Scientist: The target is ribosome-binding factor A from an Elusimicrobiota bacterium: MLSNCREIMKTSPYTRAQRIKSLLHREIAKLLYSMKDPRATNVTITEVKLSADLRDATVYYTVYDKNSLEQVKQMFESSKGYIRSKIAEKLALKHAIQLHFVFDKFLERSTNVLFILDKIKNEKDKR

The starting nanobody, numbered sequentially along the chain: QVQLVESGGGLVRTGGSLRLSCAASGSLSSIDLMKWYRQAPGLQREWIATIVEDGSTFYASSVEGRFTGSRENEETVYLYLNNLEPEDTAVYYCEVSDFSRGANYWGQGTQVTVSS

Predicted starting complex, target first:
Amino acid sequence: MLSNCREIMKTSPYTRAQRIKSLLHREIAKLLYSMKDPRATNVTITEVKLSADLRDATVYYTVYDKNSLEQVKQMFESSKGYIRSKIAEKLALKHAIQLHFVFDKFLERSTNVLFILDKIKNEKDKR
Amino acid sequence: QVQLVESGGGLVRTGGSLRLSCAASGSLSSIDLMKWYRQAPGLQREWIATIVEDGSTFYASSVEGRFTGSRENEETVYLYLNNLEPEDTAVYYCEVSDFSRGANYWGQGTQVTVSS
């Protein structure tokens, strides 16, 4: 029964990349949570972009405490090999995906706009 | 059609500097990554730098501190090669990744030769 449905569920490079992208997001977040590095507990993964050939991923993140951003960047630099290796092991990949950890500047800008709009609204509500 | 044009290679003495450029043109929906690789004769192609669409840069340890990648605009990146040594002699390649189309494109390469 299930094997006869395989023609409908044909896997393409795009569909495989979407599955791996979702797994990367989840597994990187789990790995950061499980690390004994206190710098990693301040990180939230916001988006993962993955190339169709599965060679490169851009991993966007935010930090809870913006004062710790440089420490978080140092953590990623010092742990990048460990993280790449553990992710390759968990996903059973033949070749490790190259990970580029990028601070999510768009989310920061959006938060600032919402803060400004909320401030304007509160000023009007006072009167 | 997407085309990549690399330039800036040449012959330079040890300790010298070069600026490589990679310009992408054609029908791209996005340029998510622009990467630099190099390949010396008889060796495997080696990743050396990545420039993300927002200008963030990443380097292999073999070149960090000596090479600097920068984004000139949406379609052009540079690689500044400083303090060159004979082991930097290689063909340097640019690759562009368009994640939305699931496509990667390569340039033809530019030769860098470092003499003693």

Colleague: Nothing here is measured; all structures and outcomes are computed predictions.

Scientist: Does the Ser56Tyr/Phe58Leu/Phe99Lys variant retain less affinity than the starting design?

Colleague: Yes, far less is predicted, with no reliable binding pose. In the starting binder, CDR2's Phe58 rests against target His100, Phe101 and Val102, and Ser56 grazes that valine. CDR3's Phe99 covers target Lys49, Leu50 and Ser51. Removing both rings may cost too much packing, and the new lysine could repel Lys49.

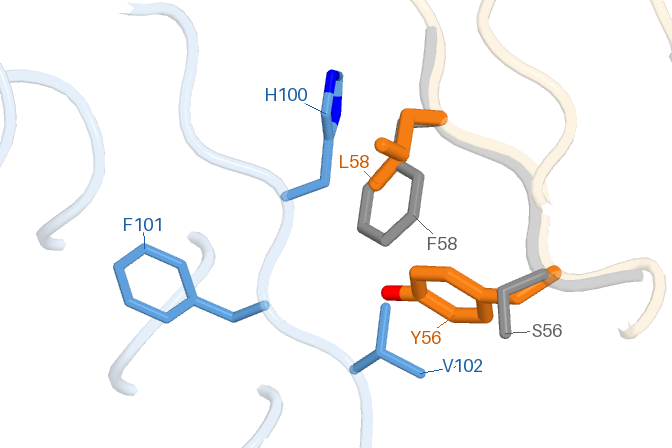
Phe58Leu and Ser56Tyr overlaid on the earlier pose near target His100, Phe101 and Val102, with old side chains gray, new ones orange and target residues blue. Here and below, any dashes link polar atoms that lie close in one sampled model; only those that persist from model to model count as bonds in the text.

Scientist: Should Leu33Ile/Ser100Asp be considered a gain-of-binding variant?

Colleague: No, it is predicted to lose binding. CDR1's residue 33 packs against target Asp56 either way, and CDR3's Asp100 forms a salt bridge to target Lys49 where serine had no stable contact. Binder Val52 and Asp54 gain packing too, but Lys35, Trp47 and Thr50 lose theirs against target Asp56, Gln98 and His100, respectively. The losses may outweigh the gains.

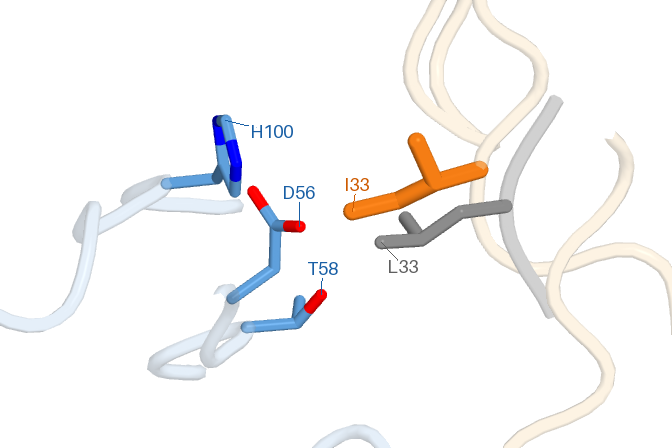
Leu33Ile beside target Asp56, Thr58 and His100.

Scientist: Can you tell me whether Val52Thr/Phe58Leu/Glu95Leu damages the interface?

Colleague: Yes, predicted binding suffers badly, and no dependable pose emerges. Threonine puts a hydroxyl where the binder's Val52 meets target Val102, and leucine again replaces the ring at 58. Removing CDR3's Glu95 should ease repulsion from target Asp53, but any relief is not enough to rescue this combination.

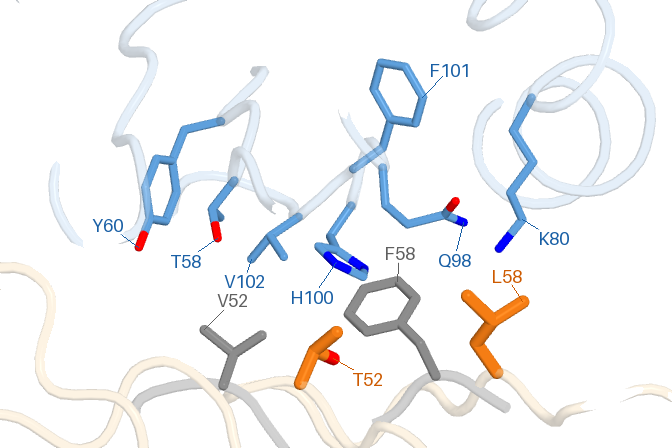
Phe58Leu and Val52Thr with target residues including His100, Phe101 and Val102.

Scientist: With Asp54Pro/Phe99Met, would the binder hold the target more firmly?

Colleague: No, much less firmly in the prediction, which cannot place it with confidence. Proline removes the salt bridge from binder Asp54 to target Lys105 and may distort CDR2. Methionine replaces the ring lying on target Lys49, Leu50 and Ser51. Their effects cannot be separated here.

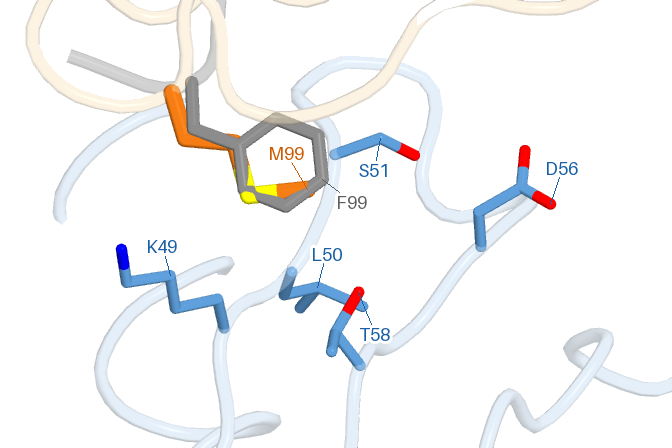
Phe99Met near target Lys49, Leu50, Ser51, Asp56 and Thr58.

Scientist: Lys35Arg/Phe99His would impair recognition of the target. True?

Colleague: True, recognition is predicted to weaken. Binder Lys35 pairs with target Asp56; arginine also reaches Asp53, but comes close to the target's positive Arg55. The more polar histidine at 99 only brushes target Leu50 and Ala52. The pose shifts, adding contacts from binder Asp32 and Asn104 but breaking Asp54's bridge to target Lys105. An extra charge pair apparently cannot cover those costs.

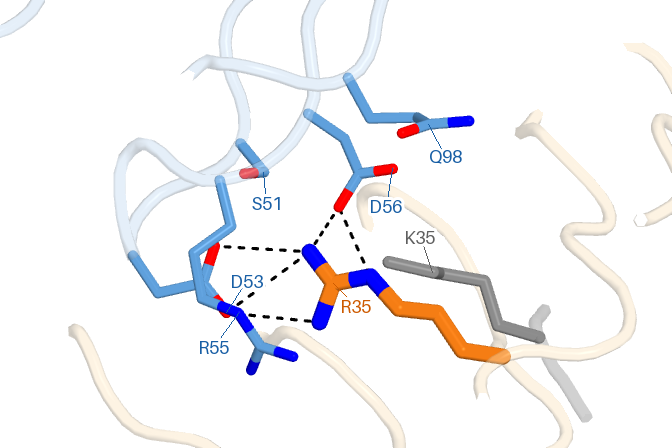
Lys35Arg among target Asp53, Arg55 and Asp56.

Scientist: Is Asp54Tyr/Ser56Gly expected to enhance or reduce affinity?

Colleague: It is expected to reduce it. Binder residue 54 trades its bridge to target Lys105 for packing on Phe106, while glycine loses serine's faint touch on target Val102. Binder Glu53 also loses its bridge to target Lys49, and Lys35 and Trp47 lose packing. One aromatic contact seems poor compensation.

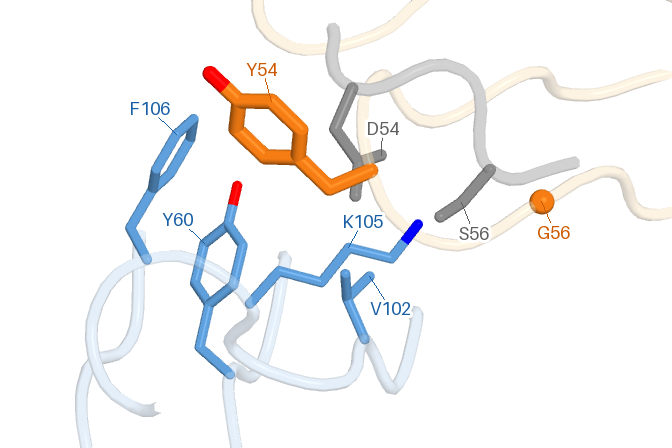
Asp54Tyr and Ser56Gly near target Tyr60, Val102, Lys105 and Phe106.

Scientist: Does Thr57Val/Arg101Glu/Gly102Gln retain less affinity than the running best?

Colleague: Yes, far less is predicted, without a convincing pose. The contacts explain little: binder Thr57 and Arg101 have no steady partner, and Gly102 only skims target Ala52. Reversing a charge or replacing a flexible glycine might reshape CDR3.

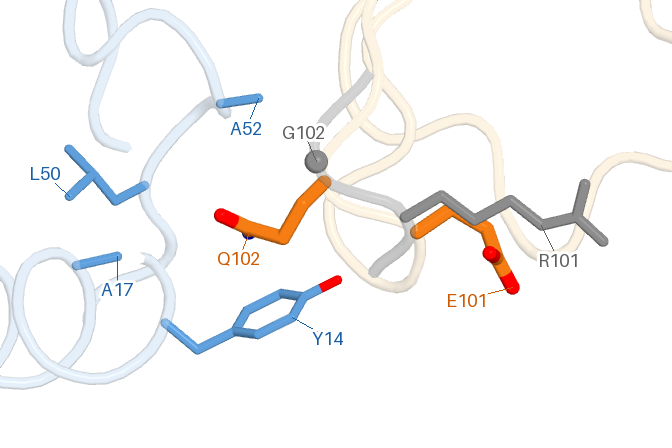
Gly102Gln and Arg101Glu with target Tyr14, Ala17, Leu50 and Ala52.

Scientist: Would Leu33Phe/Phe58Tyr/Glu95Gln count as a gain-of-binding variant?

Colleague: No, the model shows a large loss and no settled pose. Phenylalanine adds bulk where binder Leu33 meets target Asp56, tyrosine adds a hydroxyl to the ring beside target His100 through Val102, and glutamine removes the charge near target Asp53. Crowding is plausible, but no single change can be blamed.

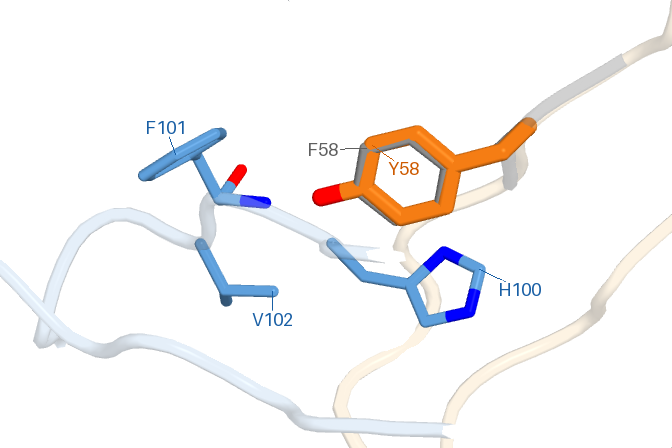
Phe58Tyr overlaid on the earlier pose beside target His100, Phe101 and Val102.

Scientist: Can you tell me whether Leu33Ile/Phe99Met damages the interface?

Colleague: No, it is predicted to benefit binding, and becomes the running best. Binder Ile33 keeps target Asp56 and adds His100. Met99 keeps the ring's partners and extends to target Asp56 and Ala57, perhaps because a flexible chain follows this strand surface better. The pose shifts: binder Val52, Glu53 and Asp54 now pack against target His100, Tyr60 and Val102, respectively, while Lys35, Trp47 and Thr50 lose packing. Both changes appeared earlier in losing variants, so their company seems to matter.

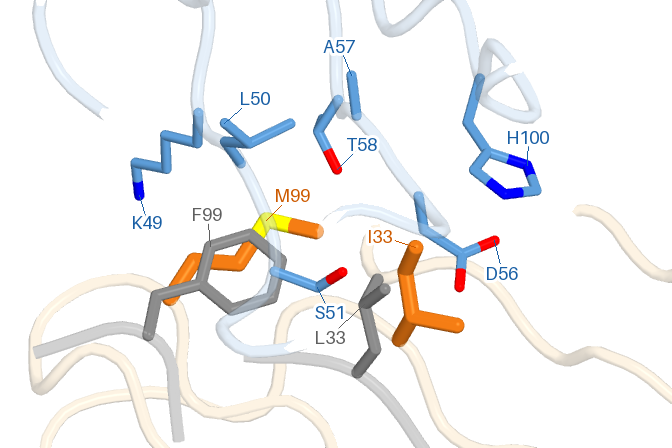
Phe99Met and Leu33Ile with target Lys49 through Ser51, Asp56 through Thr58, and His100.

Scientist: With Thr50Ser/Asn104Asp added, would the binder hold on more firmly?

Colleague: No, far less firmly by prediction, with no trustworthy pose. Binder Thr50 now hardly reaches target His100, but CDR3's Asn104 hydrogen-bonds to target Asp53. Aspartate would replace that hydrogen-bond donor with a negative charge facing another, the likelier problem.

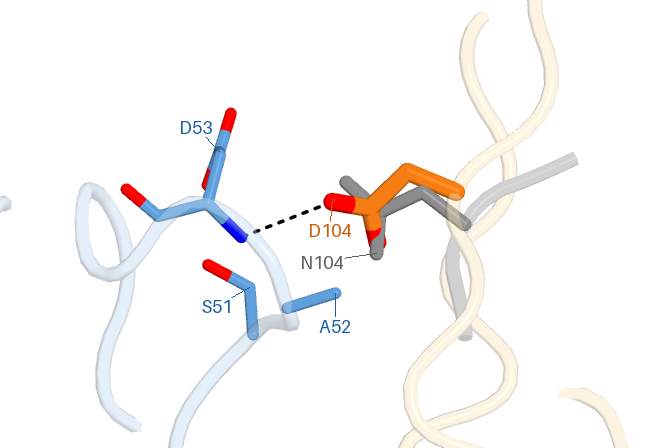
Asn104Asp near target Ser51, Ala52 and Asp53.

Scientist: Glu53Tyr/Ala103Asn would impair recognition. True?

Colleague: True, predicted recognition falls sharply and the pose becomes uncertain. Binder Glu53 hydrogen-bonds to target Tyr60 and packs against both it and Val102, an arrangement a bulky ring may not reproduce. Binder Ala103 lightly touches target Ala52, where asparagine might also fit poorly.

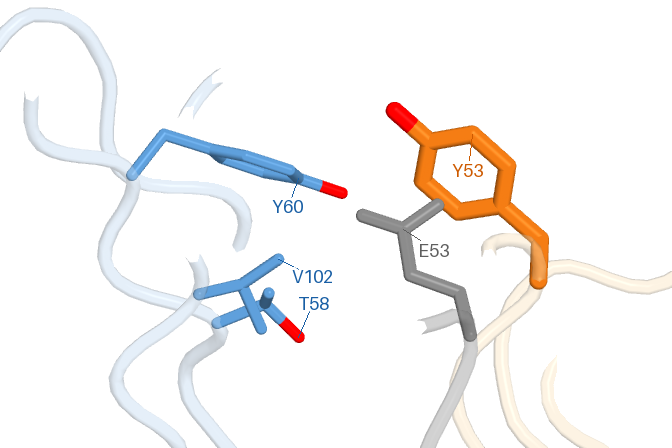
Glu53Tyr beside target Thr58, Tyr60 and Val102.

Scientist: Is Lys35Arg/Val52Asn/Asn104Val expected to enhance or reduce affinity?

Colleague: It is expected to reduce it greatly, leaving no credible pose. Three binder contacts are altered together: Lys35's bridge to target Asp56, Val52's packing on target His100, and Asn104's hydrogen bond to target Asp53. Arginine keeps the charge, but asparagine at 52 is less hydrophobic, and valine's side chain cannot hydrogen-bond.

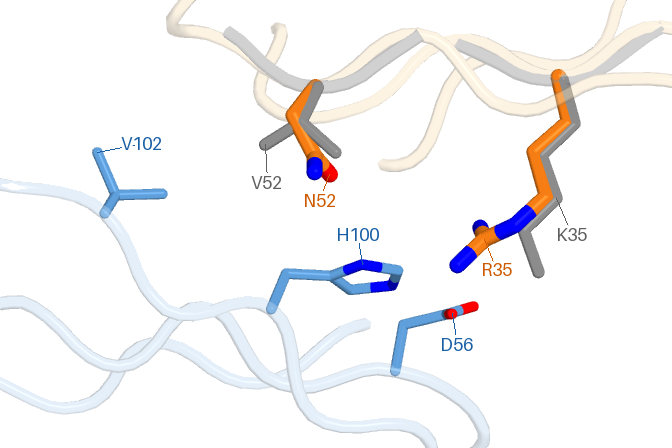
Lys35Arg and Val52Asn overlaid on the earlier pose near target Asp56, His100 and Val102.

Scientist: Does Thr50Asn/Val52Phe/Asp54Arg retain less affinity than the running best?

Colleague: Yes, it is predicted to retain less. Binder residue 50 stays marginal, while Phe52 spreads from target His100 onto Thr58 and Val102. Arg54 leaves target Val102 to bridge Glu47 and Asp104 and pack on Tyr60 and Phe106, though it approaches the positive Lys49. As the pose shifts, binder Glu53 abandons target Tyr60 for Lys49, and binder Asp32 loses its bridge to that lysine despite gaining other contacts. The larger side chains may displace a better arrangement.

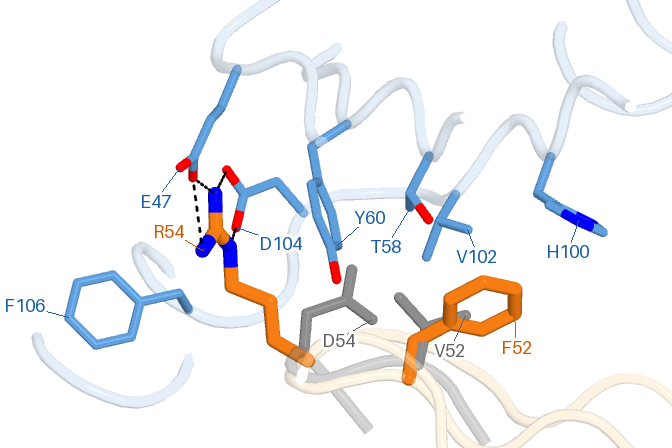
Asp54Arg and Val52Phe, with the old binder overlaid on the new pose, near target Glu47, Tyr60, His100 and Asp104.

Scientist: Should Phe58Glu/Ser100Asp be considered a gain-of-binding variant?

Colleague: Yes, it gains predicted binding and becomes the running best. In the current pose, binder Phe58 only grazes target Lys80 and His100, whereas glutamate forms salt bridges with Lys80 and Arg84 on the target's helix. Binder Asp100 turns serine's faint contact with target Lys49 into another bridge. Both put acids beside positive charges, so they share the credit.

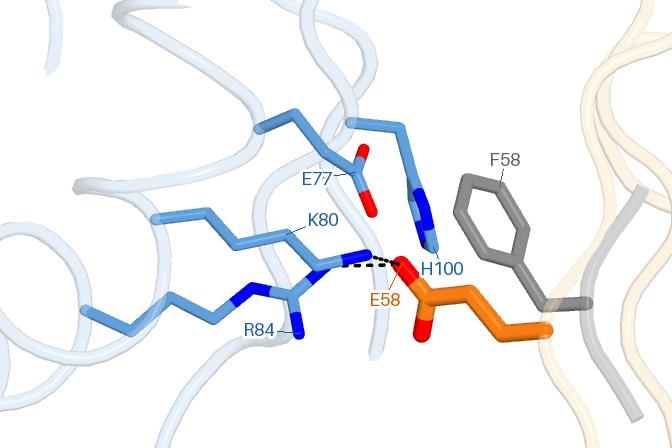
Phe58Glu near target Glu77, Lys80, Arg84 and His100.

Scientist: Can you tell me whether Glu58Arg/Glu95Leu damages the interface?

Colleague: Yes, modelled binding suffers heavily, and no clear pose remains. Arginine at binder position 58 would turn attraction to target Lys80 and Arg84 into repulsion. Binder Glu95 sits awkwardly near target Asp53, yet every variant replacing it fares badly, though always alongside a change at 58.

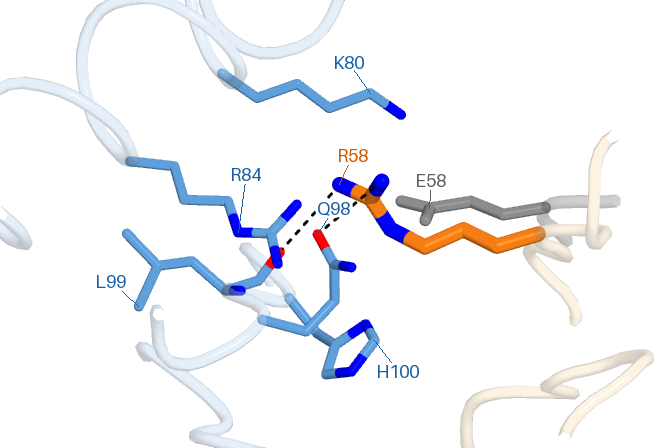
Glu58Arg with target residues including Lys80 and Arg84.

Scientist: With Asp32Glu/Met34Trp/Gly102Ser, would the binder hold on more firmly?

Colleague: Yes, more firmly in the prediction, so this is the new running best. CDR1's longer Glu32 keeps the bridge to target Lys49 and adds packing against Lys49 and Thr58. Binder Ile33 moves from target Asp56 to Thr58. Residue 34 has no steady target contact before or after, and 102 still just skims target Ala52. Glutamate's reach is the visible explanation, but the other changes could help shape the loops.

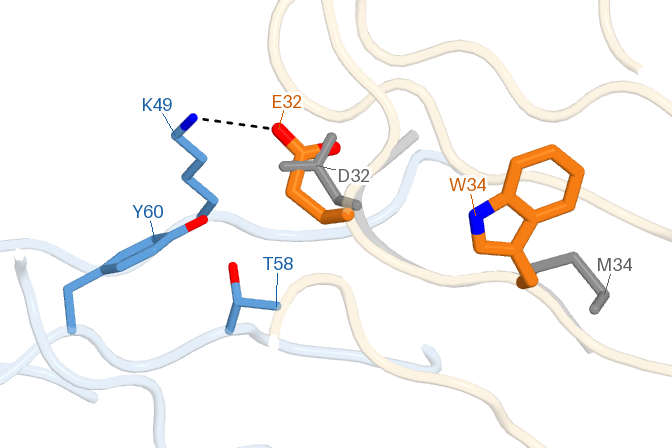
Asp32Glu and Met34Trp with target Lys49, Thr58 and Tyr60.

Scientist: Val52Asn/Ser97Ala/Ala103Tyr would impair recognition. True?

Colleague: True, the predicted loss is large, with no dependable pose. Asparagine again replaces the binder valine packed against target His100. In CDR3, Ser97 and Ala103 lightly touch target Ser51 and Ala52; the former loses its hydroxyl, and the latter gains a ring that may crowd the target's loop.

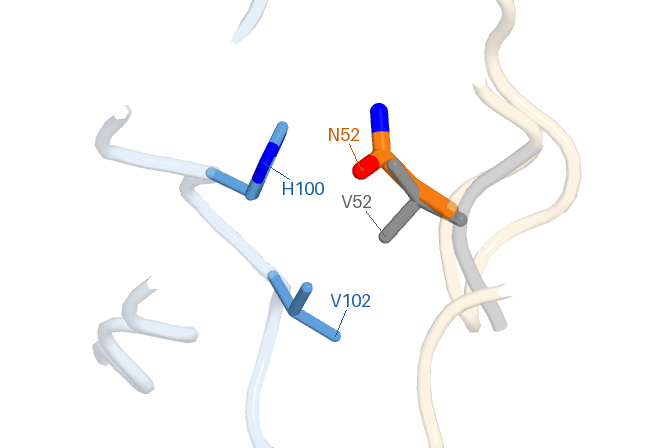
Val52Asn overlaid on the earlier pose beside target His100 and Val102.

Scientist: Which design is best overall?

Colleague: The one carrying Asp32Glu/Leu33Ile/Met34Trp/Phe58Glu/Phe99Met/Ser100Asp/Gly102Ser. It is predicted to bind far better than the start, with a confidently modelled interface.

Its sequence is: QVQLVESGGGLVRTGGSLRLSCAASGSLSSIEIWKWYRQAPGLQREWIATIVEDGSTEYASSVEGRFTGSRENEETVYLYLNNLEPEDTAVYYCEVSDMDRSANYWGQGTQVTVSS

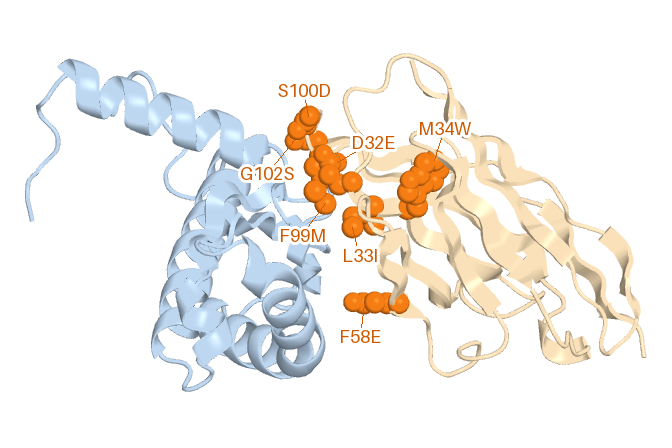
The final complex, with the target pale blue, the binder pale orange and side chains that differ from the start as orange spheres.

Scientist: What does this target want from a binder?

Colleague: The predictions favor matched charges around modestly sized packing residues. Binder Glu32 and Asp100 pair with target Lys49, and binder Glu58 with target Lys80 and Arg84. The target's acids take donors: binder Lys35 for Asp56, and binder Asn104 for Asp53.

For packing, they favor a flexible methionine at binder position 99, spanning target Lys49 through Ser51 and Asp56 through Thr58. Binder Ile33 and Val52 rest on target His100, while binder Glu53 and Asp54 meet target Val102, with Glu53 also hydrogen-bonding to Tyr60.

They disfavor a positive charge at binder 58 or 99, loss of the amide at 104, polar replacements at 52, and large rings at 33, 52 through 54, or 103. Every variant combines changes, so these preferences are inferences, and a side chain that loses in one setting can be part of a gain in another.